Side-chain changes in a minibinder against a Halobacteriales EVE domain-containing protein

The surface covered by the binder lay mainly on two helical stretches of the target, an EVE domain-containing protein from Halobacteriales, and combined aromatic and aliphatic side chains with polar and charged ones. The 63-residue minibinder met it with an N-terminal loop and two helices.

Target sequence: MMWIVPVKPPFTETLESKVDLTEWSGRTLDFPFFARVLGVRTETVDSNRTRNKQYWESMESGDPLVVYRSDTERYAGFGTIGAKAQTTYFDKAYWDDAGAISVFTVTDYDDSLDLEPEQVNSVLGYEEEFRPCGLSKVSDDRPIDDLLFFLDVNRNRATM

Starting binder sequence: REYNLSEPQVERLVEIFLRLGMADMLEIFFKLFIKKNKNEKAKELARELMKKHEEDVKKEAKQ

Co-folded model of the target and the binder:
């Protein structure tokens, strides 16, 4: 399955550059020493955070993801889910205590996208007006492979 | 990376690229797709769609 991850500051700080984790004491989690990291709020205080918990728990290493900049309304990048952990470290150090304690690394991240929501919606078969409001799961019934191929084509534009 | 796009997938993606006005990505798609796709009928379809696109571009340039 595929994930649409809405991102805005301050979460961009840990996505757009790798975080140096060599000083993270008690390396009890299987994170690389340098990693891009995102997080979601999963404390069960409302229905949105309960859904985030289910989604975060169902994320598997290797799952594709696209990053949607909710502040600019553009898809900015794509990559894959890496490792997962629950920790307050990134929330306290980078995310202004937003409560985002369920974290995951983003591997093979390509930041070359500048796609309008309508472009991605056309490929995935969403309504033209659709905008992701939170962490979103793309159903396996949708043409995820079409989007992955579309993104690979777009990557070739960026490298040339 | 090898691709195994079907004929319907090729048609959908070509239609999407044209509808969105992304002709440059369409040309890259054909170069990448033709070289790397396993499905030979889909490769043949892609070549025919590319020829048609090039012919349509030439017609528009003359008018």
């Amino acid at each position: 399955m595929m994930w649409i991850v809405p991102v805005k500051p301050p979460f961009t700080e840990t996505l757009e550059s790798k975080v140096d984790l060599t000083e993270w004491s008690g390396r009890t989690l299987d994170f690389p020493f340098f990693a891009r990291v995102l997080g979601v709020r999963t404390e069960t205080v409302d229905s949105n955070r309960t859904r985030n918990k289910q989604y975060w728990e169902s994320m598997e290493s290797g799952d594709p993801l696209v990053v949607y900049r909710s502040d600019t309304e553009r898809y900015a990048g794509f990559g894959t889910i890496g490792a997962k952990a629950q920790t307050t470290y990134f929330d306290k150090a980078y995310w202004d205590d937003a409560g985002a304690i369920s974290v995951f690394t983003v591997t093979d991240y390509d930041d070359s996208l500048d796609l309008e929501p309508e472009q991605v919606n056309s490929v995935l078969g969403y309504e033209e007006e659709f905008r992701p409001c939170g962490l979103s799961k793309v159903s396996d019934d949708r043409p995820i492979d079409d989007l992955l191929f579309f993104l690979d084509v777009n990557r070739n534009r960026a490298t040339m | 990376r090898e691709y195994n796009l079907s004929e319907p997938q090729v048609e959908r993606l070509v239609e999407i690229f044209l509808r969105l006005g992304m002709a440059d990505m369409l040309e890259i798609f054909f170069k990448l797709f033709i070289k790397k796709n396993k499905n030979e009928k889909a490769k043949e379809l892609a070549r025919e769609l590319m020829k048609k696109h090039e012919e349509d571009v030439k017609k528009e340039a003359k008018q």

All structures and binding effects were computed rather than measured, and may be mistaken. Each variant was made from, and compared with, the baseline, meaning the best design up to that point. Residues numbered above 63 belong to the target, and all others named here to the binder.

(1) Ile28→Glu changed a residue in the binder's second helix that lay against target Val153, Asn156 and Arg157. The variant was expected to bind far more tightly than the starting design, and it became the baseline. Glu28 kept only the Asn156 contact. Binder Tyr3, Leu5 and Gln9 gained packing on target Leu148, Asp145 and Asp146, respectively, while Arg1 lost its salt bridge and Met22 and Met25 lost some packing. A carboxylate may suit this polar edge better than a hydrocarbon, although the local contacts hardly explained so large a gain.

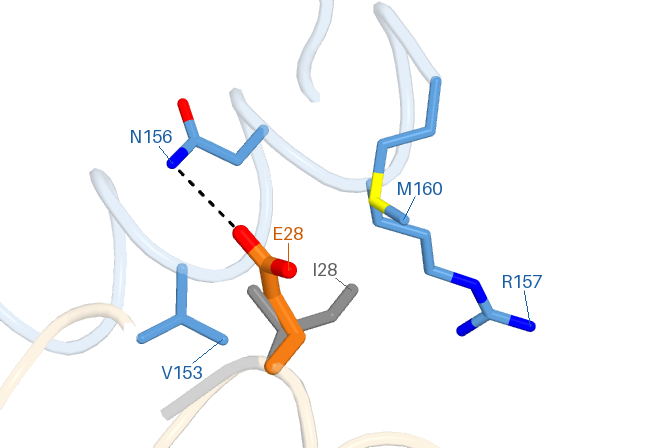
Ile28→Glu near target Val153, Asn156 and Arg157, with the old side chain gray, the new one orange and target residues blue. In every panel, a dashed line is a polar contact in that particular model; the text follows the consensus of the predictions, so the two can differ.

(2) Arg12→Lys altered a first-helix residue that formed a salt bridge with target Asp146 and hydrogen bonds to the backbone of Ser122 and Val123. The variant was predicted to be a far worse binder than the baseline. It could not be placed reliably on the target. Lysine preserves the charge, so the branched guanidinium group was probably needed to reach both target helices at once.

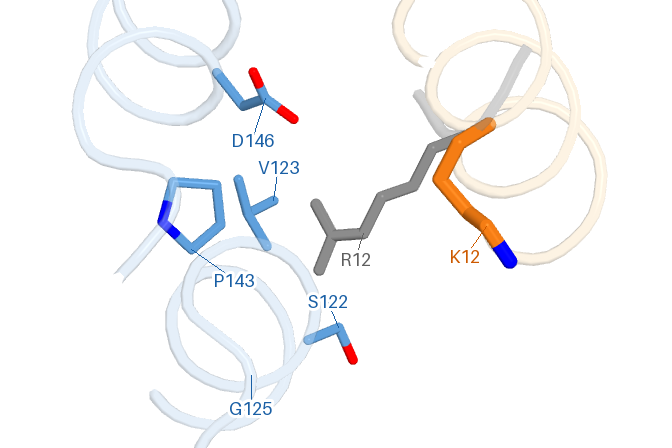
Arg12→Lys, superposed on the baseline pose, with target Ser122, Val123 and Asp146.

(3) Arg1→Leu replaced the binder's first residue, which only grazed target Leu148 and Asp152. As modelled, this form gripped the target far less tightly. No dependable binding arrangement emerged. A positive charge may help beside these target aspartates, but such faint contacts did not account for the size of the loss.

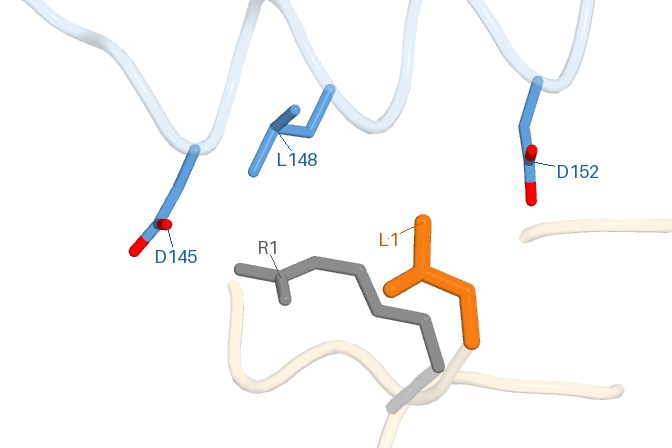
Arg1→Leu with target Asp145, Leu148 and Asp152.

(4) Leu32→Phe enlarged a second-helix residue resting on target Phe149, Asp152, Val153 and Asn156. Much weaker binding than the baseline's was expected. Phe32 made no lasting target contact, and binder Met25 lost Val153, although Leu13 gained Phe149. The rigid ring presumably did not fit the space that leucine had filled.

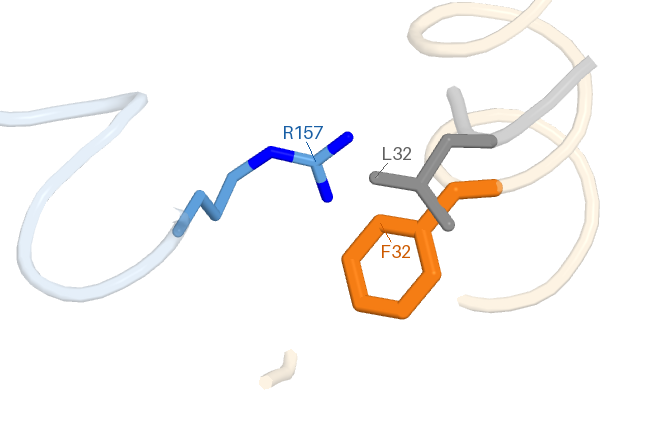
Leu32→Phe with target Arg157, the earlier binder superposed on the variant's pose.

(5) Phe17→Ile exchanged a first-helix ring that lay on target Phe150 and Val153 for a β-branched side chain. The variant was computed to be a much poorer binder. Ile17 scarcely reached Phe150, and the binder shifted, gaining some contacts but losing those of its Tyr3 with Leu148, Phe149 and Asp152. The ring's reach apparently helped to seat the whole binder.

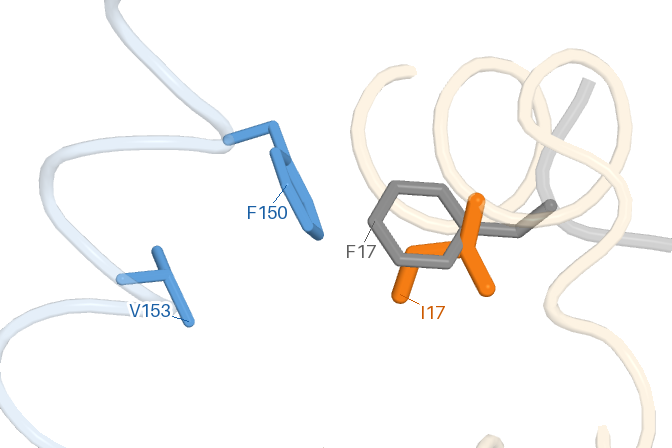
Phe17→Ile with target Phe150 and Val153.

(6) Arg1→Asn put a short, neutral amide where arginine had brushed target Leu148 and Asp152. This form was predicted to hold the target far less tightly. Its position on the target was uncertain. As neither leucine nor asparagine served, arginine's charge or length may have mattered more than its contacts suggested.

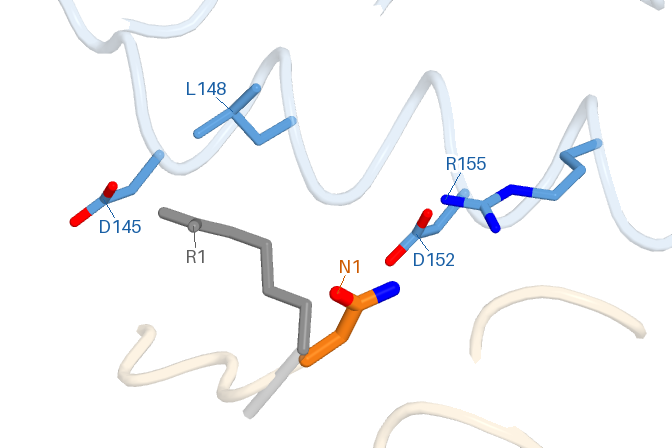
Arg1→Asn, superposed on the baseline pose, with target Asp145, Leu148, Asp152 and Arg155.

(7) Phe17→Met substituted a flexible chain for the ring on target Phe150 and Val153. The variant was expected to bind far more weakly than the baseline. No well-defined complex was obtained. Together with the isoleucine result, this suggested that the patch required a broad aromatic face as well as hydrophobicity.

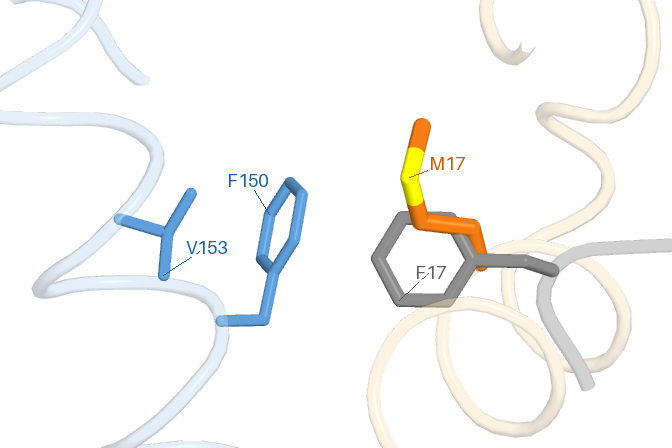
Phe17→Met with target Phe150 and Val153.

(8) Arg1→Ile/Arg12→Asn/Phe29→Ile changed the arginine skimming target Leu148 and Asp152, the arginine linking Asp146 to Ser122 and Val123, and a ring on Phe149 and Val153. The prediction was for a far worse binder. Ile1 and Asn12 made only glancing contact with target Phe78 and Asp146, respectively, whereas Ile29 kept both partners. Loss of the Arg12 network was a plausible cause, but the three effects could not be separated.

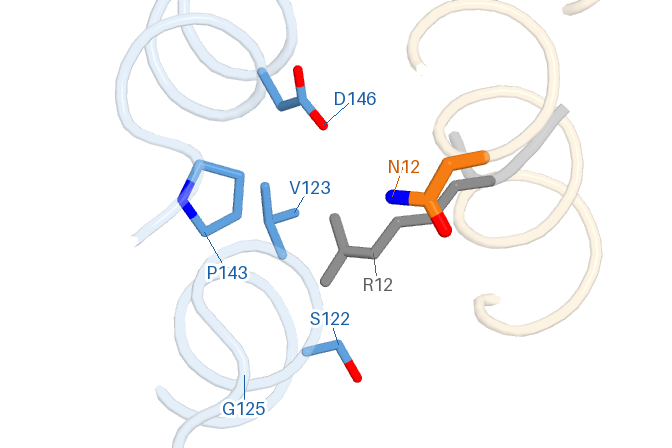
Arg12→Asn with target Ser122, Val123 and Asp146.

(9) Leu20→Phe/Glu27→Asp/Phe29→Ala altered a first-helix leucine on target Gln119 and Ser122, a second-helix glutamate without stable target contact, and the ring on Phe149 and Val153. In the model this form gripped the target more tightly, and all three changes joined Glu28 in the baseline. Phe20 extended its packing to Glu118, Asp27 stayed unengaged, and Ala29 still touched both partners. Binder Arg1 regained its Asp152 salt bridge and replaced Tyr3 against Leu148, while Leu5 reached Asp146. Wider coverage at position 20 or reduced bulk at 29 may have helped, but neither was tested alone.

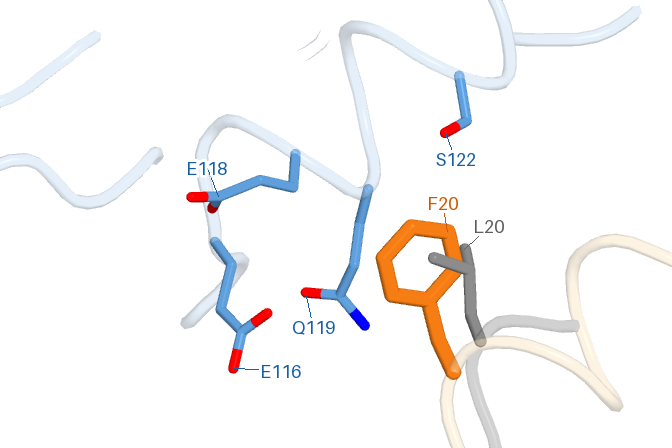
Leu20→Phe with target Glu118, Gln119 and Ser122.

(10) Leu5→Ser shortened a loop residue lying across target Asp145, Asp146 and Phe149. The variant was expected to bind more weakly than the new baseline. Ser5 hydrogen-bonded to Asp146, and binder Arg19 and Glu28 formed salt bridges with target Glu128 and Arg157, respectively, while Leu32 lost Asp152. The added polar contacts seemingly did not repay the lost nonpolar packing.

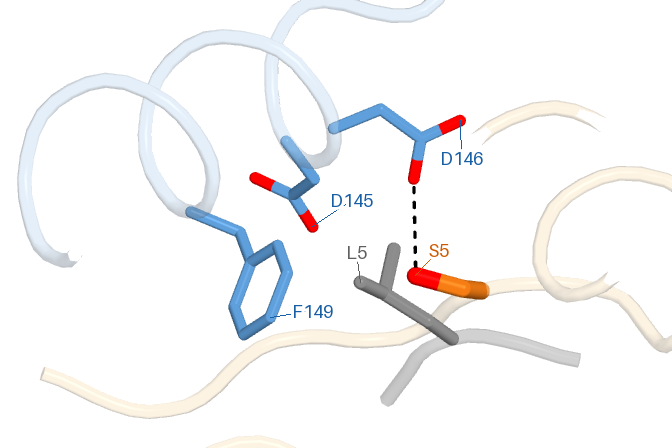
Leu5→Ser with target Asp145, Asp146 and Phe149.

(11) Met25→Leu replaced a second-helix residue touching target Val153, Asn154 and Arg157. The variant was predicted to be about as good a binder as the baseline, and it was not carried forward. Leu25 retained Val153 and Arg157, suggesting that a similarly sized hydrophobic residue sufficed and that the Asn154 contact added little.

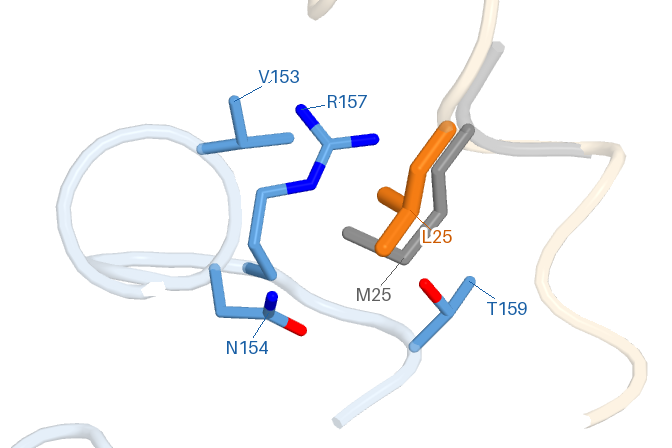
Met25→Leu with target Val153, Asn154 and Arg157.

(12) Met22→Tyr introduced a phenol ring at a second-helix position adjoining target Phe150. This form was computed to grip the target less tightly. Tyr22 kept Phe150 and added both packing and a hydrogen bond with Gln119, so the contacts did not explain the result. Accommodating the ring or stripping water from its hydroxyl may have carried a cost.

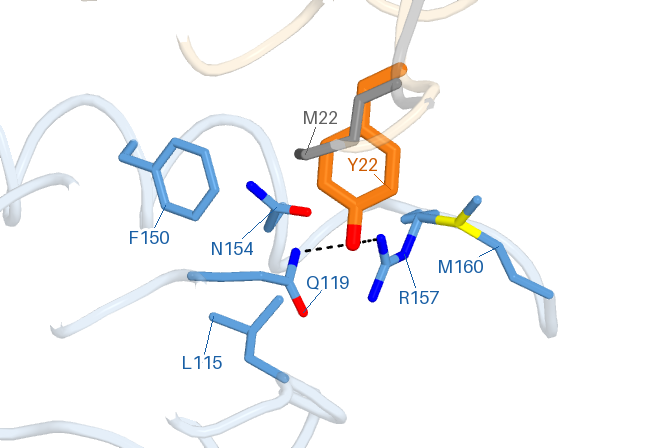
Met22→Tyr with target Gln119, Phe150 and Asn154.

(13) Tyr3→Lys changed a loop residue that leaned on target Phe149 and hydrogen-bonded to Asp152. Far weaker binding than the baseline's was expected. Lys3 lost both interactions and lay against Asp145 and Leu148 without forming a salt bridge. Even near acidic residues, positive charge appeared to be no substitute for tyrosine's ring and hydroxyl.

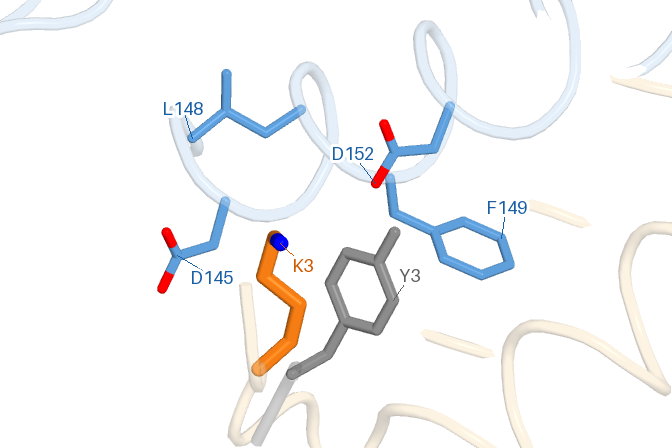
Tyr3→Lys with target Asp145, Leu148, Phe149 and Asp152.

(14) Arg12→Gln/Leu13→Phe/Phe20→Tyr altered three first-helix residues. Arg12 had bridged target Asp146, Ser122 and Val123, Leu13 had touched Asp146 and Phe149, and Phe20 had covered Glu118, Gln119 and Ser122. The variant was modelled as a worse binder. Gln12 hardly reached Asp146, Phe13 kept only Phe149, and Tyr20 added a hydrogen bond to the Glu118 backbone. Binder Lys36 replaced Arg1 as the salt-bridge partner of Asp152. The missing Arg12 network may again have contributed, though no change was isolated.

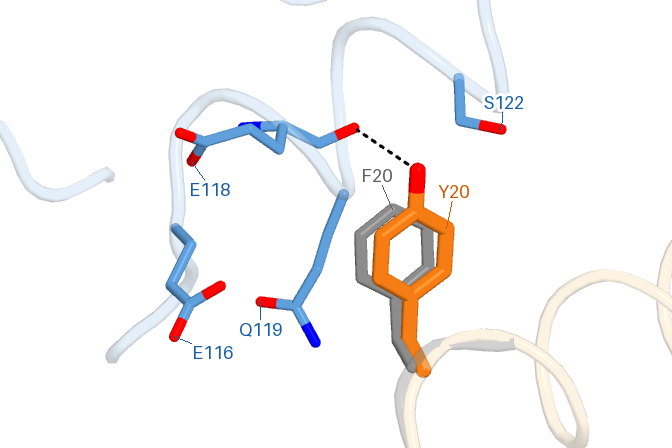
Phe20→Tyr with target Glu118, Gln119 and Ser122.

(15) Leu13→Ile/Leu32→Phe/Phe33→Tyr changed three residues around target Phe149, of which Leu13 also touched Asp146 and Leu32 also touched Asp152. This form was predicted to grip far less tightly. Ile13 kept its partners and Tyr33 added contacts with Asp152 and Val153, including a backbone hydrogen bond, but Phe32 disengaged and the Arg1 salt bridge was lost. Given variant 4, Phe32 was a likely contributor, although the other changes may have shared the cost.

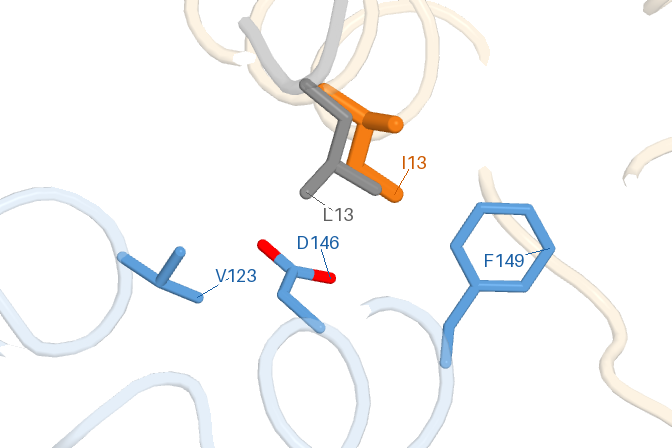
Leu13→Ile with target Val123, Asp146 and Phe149.

(16) Arg19→Ala truncated a first-helix residue in marginal contact with target Ser122. The variant was expected to bind about as tightly as the baseline, which was retained. Ala19 had no persistent target contact, and the arginine had probably contributed little.

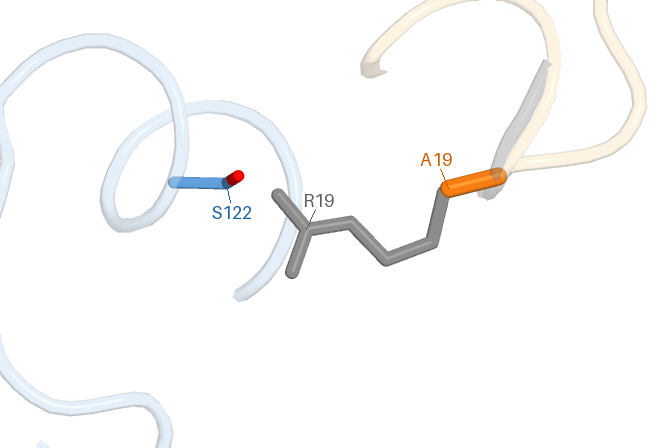
Arg19→Ala with target Ser122.

(17) Leu13→Val shortened the side chain resting on target Asp146 and Phe149. The variant was computed to be a worse binder than the baseline. Val13 touched the same two residues, leaving no lost partner to explain the result. The smaller, β-branched valine may have packed less fully or favored the helix less.

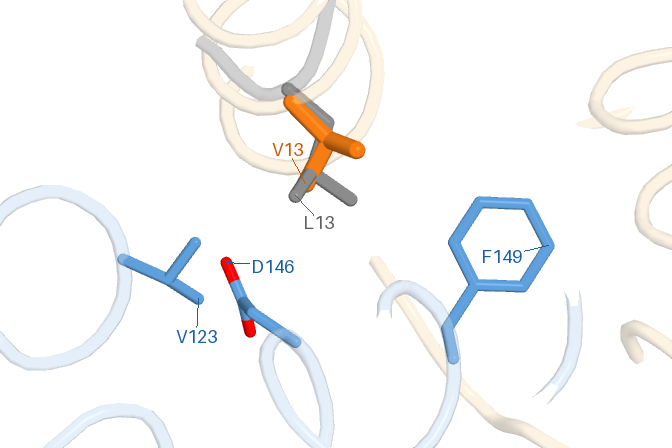
Leu13→Val with target Val123, Asp146 and Phe149.

The best design was variant 9, carrying Leu20→Phe/Glu27→Asp/Ile28→Glu/Phe29→Ala. It was predicted to bind far better than the starting design, and its interface was modelled with confidence.

Final binder sequence: REYNLSEPQVERLVEIFLRFGMADMLDEAFKLFIKKNKNEKAKELARELMKKHEEDVKKEAKQ

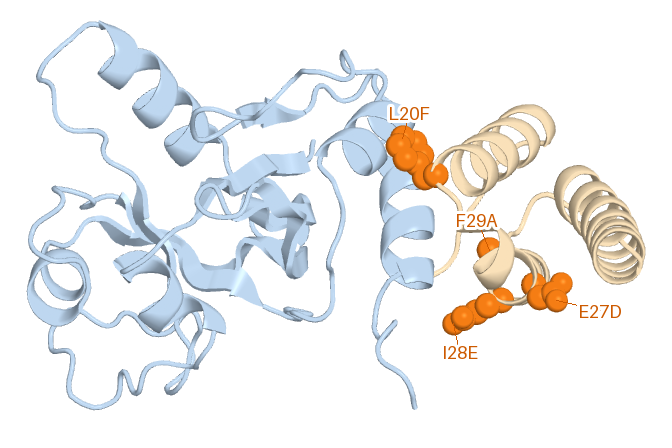
The final complex, with the target pale blue, the binder pale orange and side chains that differ from the start as orange spheres.

Overall, the predictions favored close nonpolar packing on target Phe149, Phe150 and Val153, supplied by phenylalanine at binder position 17, leucines at 5, 13 and 32, methionine at 22, and a tyrosine at 3 that also hydrogen-bonded to Asp152. Around this core they favored arginine at 12 to link Asp146 with the Ser122 and Val123 backbone, arginine at 1 near Asp152, and glutamate over isoleucine at 28. Phe20, Asp27 and Ala29 were supported only as a set, while position 25 tolerated leucine and 19 tolerated alanine. The predictions argued against replacing Arg1 or Arg12, removing the rings at 3 or 17, shortening the leucines at 5 or 13, and introducing the tested rings at 22 or 32. Added hydrogen bonds were not in themselves a sign of tighter predicted binding.